Minibinder design against a DUF4065 domain-containing protein from Mucilaginibacter

Target sequence: MSNSFKFKKSVQSVTFFAQKEGGTINYMKAGKLVYLADKLHLRKYGRSITNDTYVAMKNGPVPSRTKDIILKSEWFGHDIVEYSNMYLTRPEGYNISSIGELESKVFSQTDLALLEQVYNEYGHLNEFDLSDYTHTFPEWKRFESQLTADRNRAFPIISDDLFLPLNSDRTLSQNEELLAMSKEVYQNMY

Starting binder sequence: MELTPKEKHEETKGKLEKVVANLIEKIIGNIKDLNIKGDKKSLEKIIEAIFIIPDLIEDFILDQ

Computed backbone of the complex, before any changes:
Amino acid sequence: MSNSFKFKKSVQSVTFFAQKEGGTINYMKAGKLVYLADKLHLRKYGRSITNDTYVAMKNGPVPSRTKDIILKSEWFGHDIVEYSNMYLTRPEGYNISSIGELESKVFSQTDLALLEQVYNEYGHLNEFDLSDYTHTFPEWKRFESQLTADRNRAFPIISDDLFLPLNSDRTLSQNEELLAMSKEVYQNMY
Amino acid sequence: MELTPKEKHEETKGKLEKVVANLIEKIIGNIKDLNIKGDKKSLEKIIEAIFIIPDLIEDFILDQ
């Protein structure tokens, strides 16, 4: 449902990370950080920040509608692109830059806290390191053989996989009962 | 059949009410477990489960 994607939160999440990088960020890195923030928020609270559509691609999971915002696709309509243009430049090479002042009021308290946490924990990694790390996630590994056979394919991520235990990551780990609670919230709300 | 904006709002509110009620029930159960066990794991469950509720409500309000 298109009304469930939070395009303003998507634009402002990318803007947040660009500003953390001093105003300009590699757009593949920005996409990975948005994905990580959405995944963490799902696992802790039963909803994502952006409520994007997530796709497994050769370089790892992708928040597909946030990718469209970054690349200035008009498939959603002119209003979304117009809003995006107030805060983000068109990509120049692999970089995207913030223009406007962050509109943090679009975010809940936990949205902002998790954006900050994700940057603190993962922001030191470059786009290639982040891509490699997200290849370890079960929601991507489900499609690994198919993506190896055809590197141009893309597969919708299965939401149940986003709630699987991850004991190897202190930030993404969660008590299994709490993961079950978050999953139940997601299934009954969304 | 496609819902009107008002009908979507009421549907979401109904889901929120049911989800919050279920979370409260689980939190009460975790409090009873704390009284029996008194361990850190039971306390962590209570704390993290409690924080889910205000986020769901805040997000619902922001969506207006």
């Amino acid at each position: 449902m298109s009304n469930s994607f939070k395009f303003k939160k998507s634009v402002q999440s990318v803007t947040f990370f660009a500003q953390k990088e001093g105003g300009t960020i590699n757009y593949m890195k920005a996409g990975k950080l948005v994905y990580l923030a959405d995944k963490l928020h799902l696992r802790k609270y039963g909803r994502s920040i952006t409520n994007d559509t997530y796709v497994a691609m050769k370089n790892g999971p992708v928040p597909s509608r946030t990718k469209d915002i970054i690349l200035k696709s008009e498939w959603f309509g002119h209003d979304i692109v117009e809003y995006s243009n107030m805060y983000l430049t068109r990509p120049e090479g692999y970089n995207i830059s913030s223009i406007g002042e962050l509109e943090s009021k679009v975010f809940s308290q936990t949205d902002l806290a998790l954006l900050e946490q994700v940057y603190n924990e993962y922001g030191h990694l470059n786009e290639f390191d982040l891509s490699d790390y997200t290849h370890t996630f079960p929601e991507w590994k489900r499609f690994e053989s198919q993506l190896t056979a055809d590197r141009n394919r893309a597969f919708p991520i299965i939401s149940d996989d986003l709630f699987l235990p991850l004991n190897s990551d202190r930030t993404l780990s969660q008590n299994e009962e709490l993961l079950a609670m978050s999953k139940e919230v997601y299934q009954n709300m969304y | 059949m496609e819902l009107t904006p008002k009908e979507k709002h009421e549907e979401t509110k109904g889901k929120l009410e049911k989800v919050v009620a279920n979370l409260i029930e689980k939190i009460i159960g975790n409090i009873k477990d704390l009284n029996i066990k008194g361990d850190k794991k039971s306390l962590e469950k209570i704390i993290e489960a409690i924080f889910i509720i205000p986020d769901l409500i805040e997000d619902f309000i922001l969506d207006q």

All structures and binding effects described here are computer predictions, not measurements.

Design 1. Replacing binder leucine 16 with glutamate, in the first helix, makes computed binding go down sharply. Leu16 packs against target Met189, and a carboxylate is probably a poor partner for that nonpolar side chain. The variant cannot be placed reliably, so its contacts are unknown. The starting binder remains the incumbent, the design to beat.

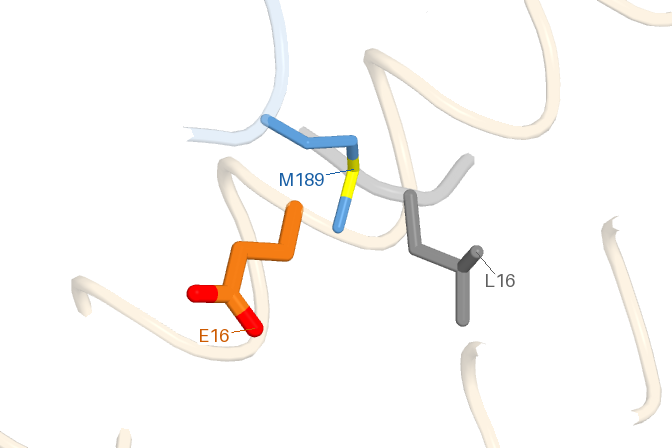
Leucine 16 to glutamate near target Met189, overlaid on the earlier pose, with the old side chain gray, the new one orange and target residues blue. Here and below, any dashes link polar atoms that lie close in one sampled model; some don't hold up in repeat predictions, and the text doesn't count them.

Design 2. Changing aspartate 55 to glutamate, in the second helix, is predicted to weaken binding. Asp55 forms a salt bridge with target Arg47 and hydrogen bonds with Ser108 and Thr110. Glutamate keeps the bridge and the Ser108 bond and reaches target His41 and Tyr45, but loses the Thr110 bond. This polar site seems to suit the shorter acid, which stays.

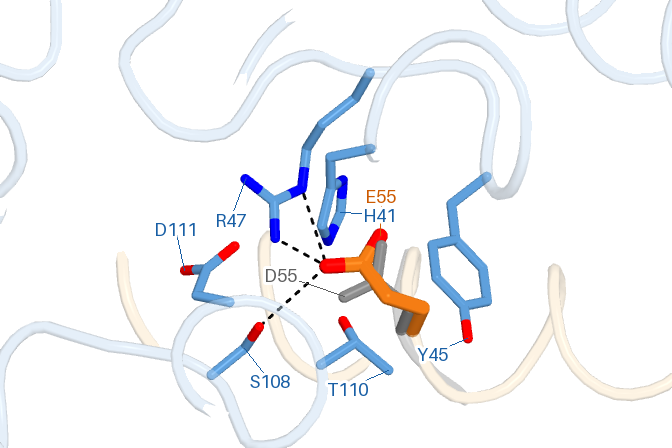
Aspartate 55 to glutamate among target His41, Tyr45, Arg47, Ser108, Thr110 and Asp111.

Design 3. With isoleucine 28 changed to glutamate, predicted affinity is higher. Neither side chain at this first-helix position makes lasting contact with the target. Elsewhere, binder Lys41 gains a salt bridge to target Glu177, but any link to the replacement is indirect. This design becomes the incumbent.

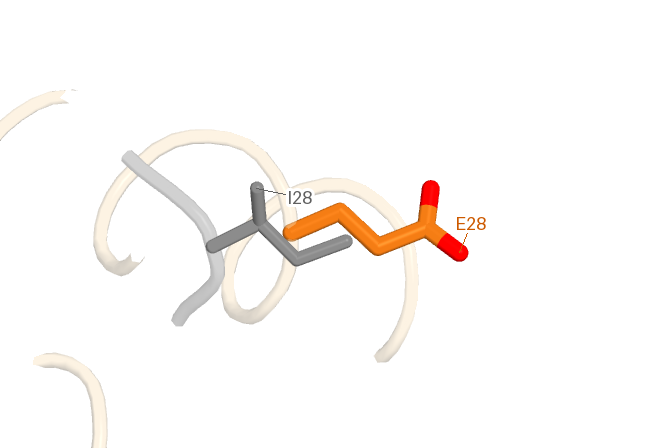
Isoleucine 28 to glutamate, with no target residue near enough to draw.

Design 4. The pair isoleucine 52 to methionine and aspartate 55 to asparagine is computed to be unfavorable. Ile52, in the second helix, lies against target Tyr45, Met181 and Val185, whereas methionine touches only Met181. Asparagine hydrogen-bonds to target Arg47 and Thr110 but gives up the salt bridge and the Ser108 bond. Either loss could be responsible, and neither replacement is kept.

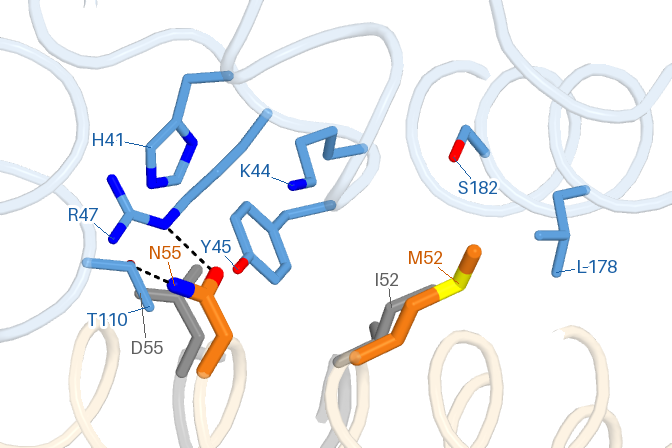
Isoleucine 52 to methionine and aspartate 55 to asparagine, near target Tyr45, Arg47, Thr110 and Leu178.

Design 5. Leucine 16 to phenylalanine, combined with aspartate 55 to serine, is inferior by the score. Phenylalanine preserves the packing on target Met189. Serine hydrogen-bonds to target Arg47 and Thr110 but, like asparagine, lacks the charge pairing and the Ser108 bond. Position 55 is the likelier cause, though it is not isolated. The incumbent stands.

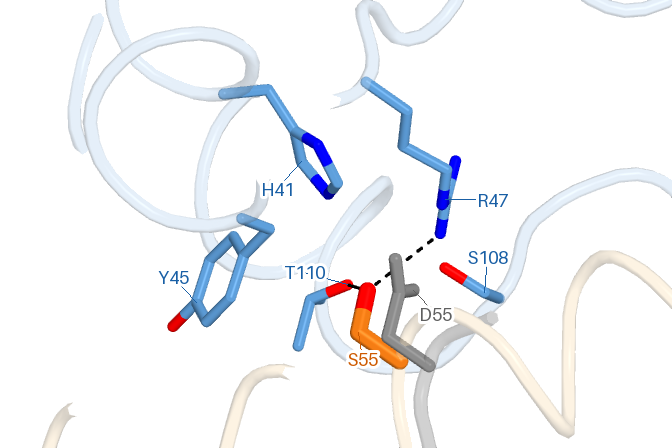
Aspartate 55 to serine beside target Tyr45, Arg47, Ser108 and Thr110.

Design 6. When asparagine 35 becomes leucine, computed binding goes down. Neither residue, at the end of the first helix, engages the target steadily. Binder Leu23 and Lys45 lose their packing on target Met181, and the Lys41 salt bridge disappears, for no evident local reason. The replacement is set aside.

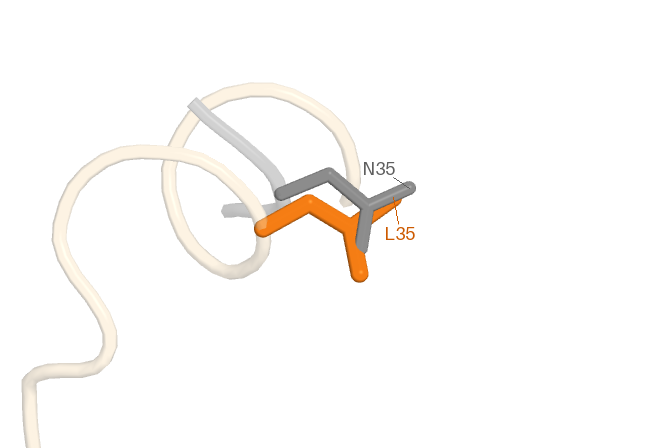
Asparagine 35 to leucine, with no target residue within drawing range.

Design 7. Glutamate 48 to tryptophan and phenylalanine 51 to methionine, both in the second helix, leave predicted affinity about the same. Like glutamate, tryptophan packs on target Leu178 and Met181 and hydrogen-bonds to Ser182, so the site appears to have room for a large ring. Met51 rests against target Tyr45, which phenylalanine only grazes, while binder Leu23 and Ile52 lose contact with Met181. The incumbent is retained.

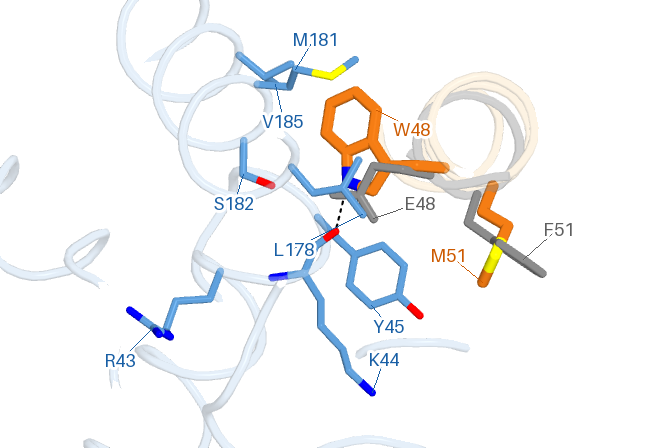
Glutamate 48 to tryptophan and phenylalanine 51 to methionine, near target Tyr45, Leu178, Met181 and Ser182.

Design 8. Changing leucine 23 to tryptophan and lysine 45 to phenylalanine is predicted to weaken binding greatly. In the first helix, Trp23 keeps leucine's contact with target Met181 but loses Val185. In the second, Phe45 packs on target Glu177, Leu178 and Met181 but cannot reproduce lysine's salt bridge to Glu177, and binder Lys41 loses its bridge too. Aromatic bulk apparently does not make up for these losses, and both replacements are dropped.

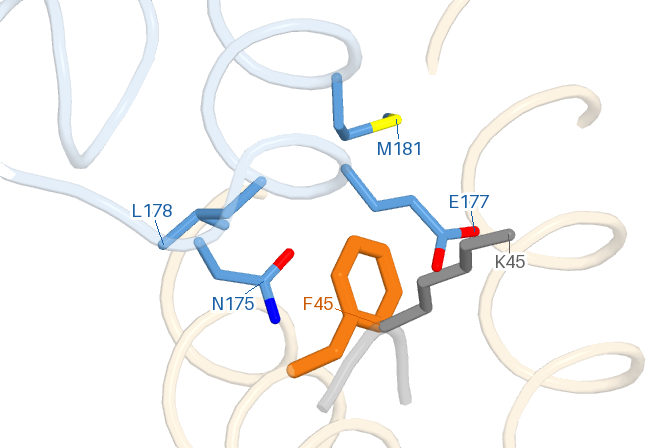
Lysine 45 to phenylalanine beside target Asn175, Glu177, Leu178 and Met181.

Design 9. Glutamate 28 returns to isoleucine and glutamate 58 becomes arginine, and predicted affinity is much lower. Glu58, in the second helix, packs on target Ser108 and hydrogen-bonds to the backbone of Gln109. Arginine only brushes Ser108 and, being a hydrogen-bond donor, cannot act as an acceptor like glutamate. Undoing the earlier gain at position 28 probably adds to the cost. Both glutamates stay.

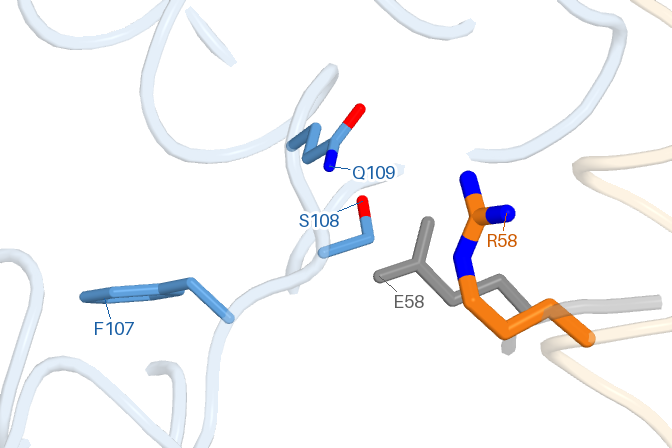
Glutamate 58 to arginine at target Phe107, Ser108 and Gln109.

Design 10. Lysine 41 to tyrosine, together with glutamate 58 to glycine, is computed to be strongly unfavorable. Neither new residue in the second helix holds a contact, so the salt bridge from position 41 to target Glu177 and the grip on target Ser108 and Gln109 are lost together. Glycine may also loosen the helix. The incumbent is unchanged.

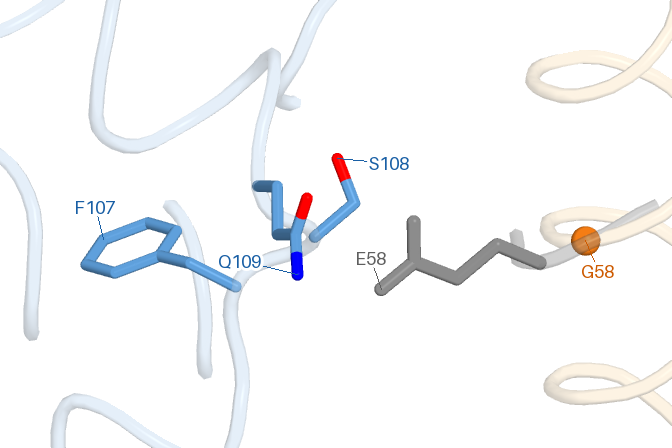
Glutamate 58 to glycine opposite target Phe107, Ser108 and Gln109.

Design 11. After valine 19 is changed to threonine and glutamate 48 to isoleucine, computed binding holds roughly steady. Threonine, similar in shape to valine, keeps the first helix against target Val185, Asn188 and Met189. Ile48 packs on target Leu178 and Met181 without the Ser182 hydrogen bond, suggesting that this bond is dispensable. Neither replacement is adopted.

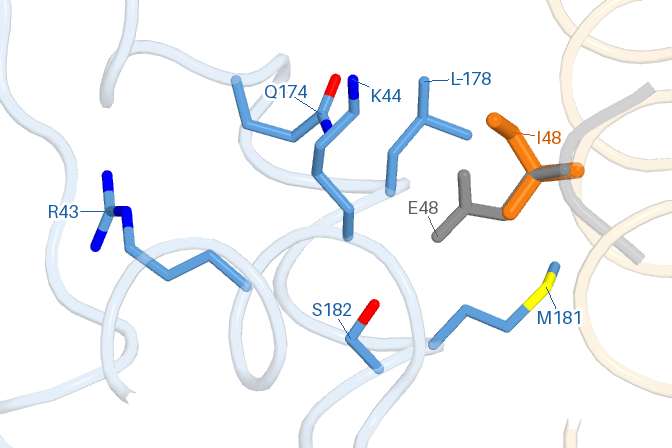
Glutamate 48 to isoleucine near target Leu178, Met181 and Ser182.

Design 12. Isoleucine 52 to phenylalanine with glutamate 58 to alanine is far inferior by the score. No trustworthy pose emerges, so any explanation is tentative. A ring may fit poorly where isoleucine meets target Tyr45, Met181 and Val185, and alanine has no side-chain acceptor for the backbone of target Gln109. The incumbent stays.

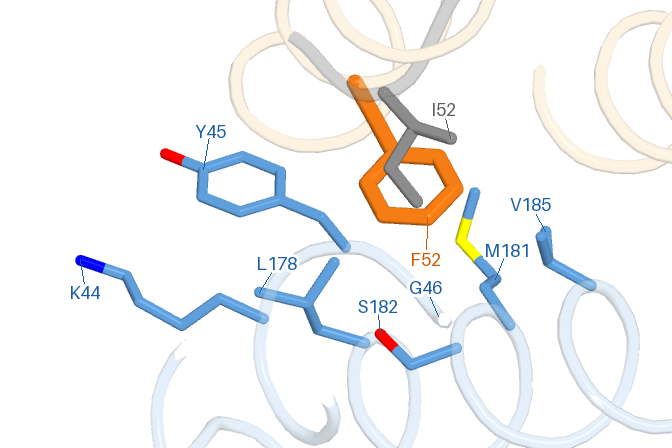
Isoleucine 52 to phenylalanine, with target Tyr45, Leu178, Met181 and Val185.

Design 13. With glutamate 48 changed to leucine and aspartate 55 to asparagine, predicted affinity is lower. Leucine keeps the packing on target Leu178 and Met181 but not the Ser182 bond, as isoleucine does in design 11. Asparagine again forfeits the Arg47 salt bridge and the Ser108 bond on the target, making it the more plausible cause. The pair is discarded.

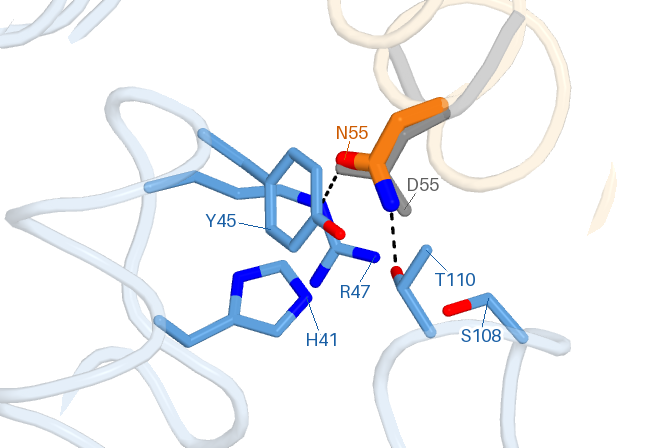
Aspartate 55 to asparagine among target Tyr45, Arg47, Ser108 and Thr110.

Design 14. Pairing glutamate 48 to leucine with phenylalanine 51 to tyrosine has little effect on computed binding. Leu48 again lies on target Leu178 and Met181, and Tyr51 makes fuller contact with target Tyr45 than phenylalanine does. Leucine thus seems tolerated, which further implicates asparagine in design 13. The incumbent keeps its place.

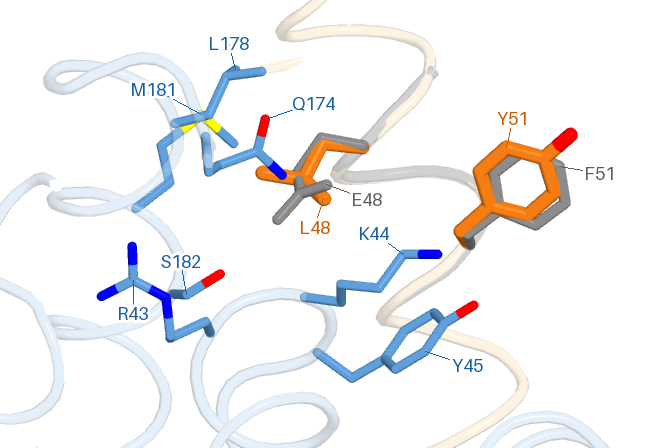
Glutamate 48 to leucine and phenylalanine 51 to tyrosine, near target Tyr45, Leu178 and Met181.

Design 15. Asparagine 35 to leucine plus glutamate 48 to glutamine is predicted to strengthen binding. Glutamine keeps glutamate's packing and its bond to target Ser182, and adds a hydrogen bond to the backbone of target Leu178, plausibly donated by its amide. Leu35 still has no steady contact and is computed to be unfavorable alone, so glutamine is the likely source of the gain. The binder's Lys41 salt bridge is lost, evidently at an affordable cost. Both replacements enter the incumbent.

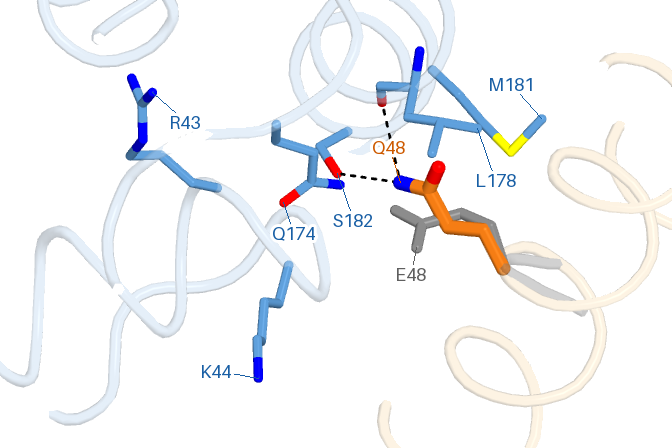
Glutamate 48 to glutamine beside target Leu178, Met181 and Ser182.

Design 16. On changing histidine 9 to arginine and phenylalanine 51 to lysine, computed binding goes up. Position 9, in the first helix, has no stable target contact before or after, and Lys51 only skims target Tyr45, as phenylalanine does. The contacts neither explain the gain nor separate the replacements. Both are carried forward.

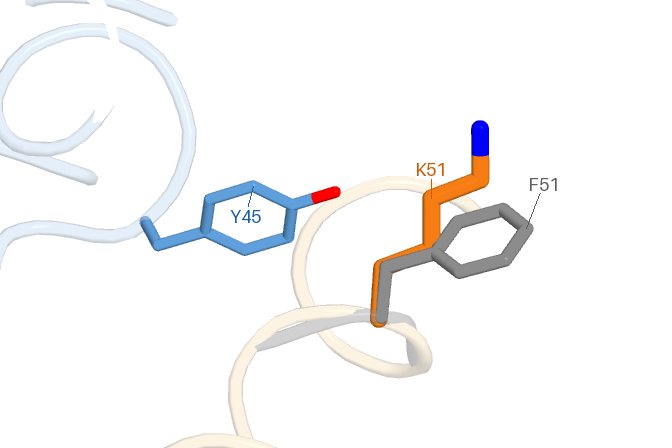
Phenylalanine 51 to lysine near target Tyr45.

Design 17. Asparagine 30 to aspartate in the first helix and proline 54 to valine in the second leave predicted affinity essentially unchanged. Neither position touches the target consistently with either residue. Binder Gln48 trades its backbone hydrogen bond from target Leu178 to Lys44, with no apparent net benefit. The incumbent is kept.

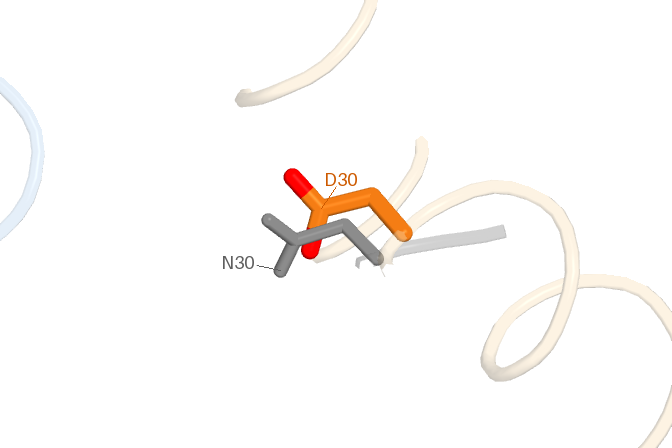
Asparagine 30 to aspartate, with no target residue close enough to show.

Design 18. Replacing aspartate 59 with methionine, in the second helix, is computed to be highly unfavorable. Asp59 forms salt bridges with target Lys9 and Arg47. Methionine packs against both, and against target Met1, but cannot balance their charge. Binder Glu58 also loses its bond to target Gln109, and binder Leu62 its contact with Ser108. This basic patch appears to need an acid, and aspartate stays.

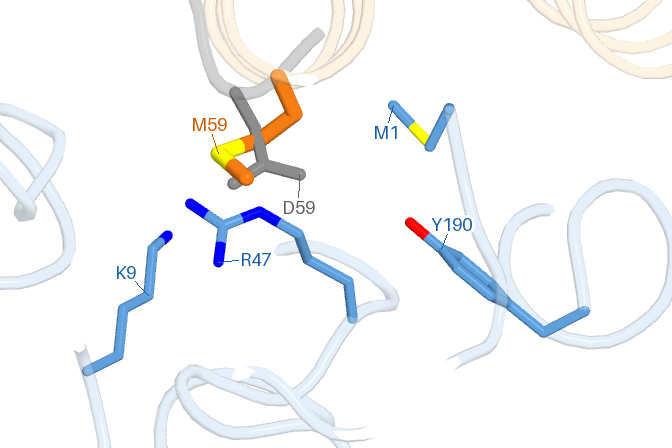
Aspartate 59 to methionine, with target Met1, Lys9, Arg47 and Tyr190.

The best design overall is design 16, whose predicted affinity is much higher than the starting binder's and whose interface is modelled with confidence. It carries histidine 9 to arginine, isoleucine 28 to glutamate, asparagine 35 to leucine, glutamate 48 to glutamine and phenylalanine 51 to lysine.

Final binder sequence: MELTPKEKREETKGKLEKVVANLIEKIEGNIKDLLIKGDKKSLEKIIQAIKIIPDLIEDFILDQ

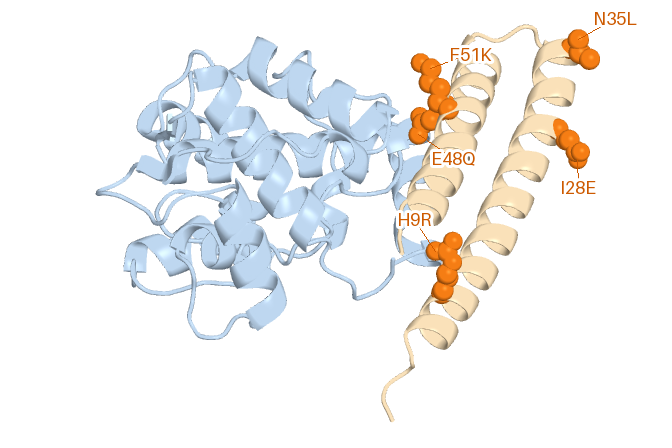
The final complex, with the target pale blue, the binder pale orange and side chains that differ from the start as orange spheres.

For this target, the predictions favor a binder that covers a nonpolar surface and matches the charges around it. Binder Leu16, Val19, Leu23, Ile52 and Leu56 supply medium-sized aliphatic side chains to the surface formed by target Met181, Val185 and Met189, with threonine tolerated at 19. Binder Lys26 and Lys45 pair with target Glu184 and Glu177. Position 48 accepts varied side chains that pack on target Leu178 and Met181, and glutamine, which also hydrogen-bonds there, appears best.

Along the second helix, the predictions favor acids: aspartate at 55 for target Arg47, Ser108 and Thr110, glutamate at 58 for the Gln109 backbone, and aspartate at 59 for Lys9 and Arg47. They argue against glutamate at 16, lengthening the acid at 55 and removing the charge at 59. Losing the acid at 55 or 58, or placing aromatics at 23, 45 or 52, also looks unfavorable, although these are tested only in pairs. Positions that make little contact, such as 28, can still affect computed binding in ways the interface does not explain.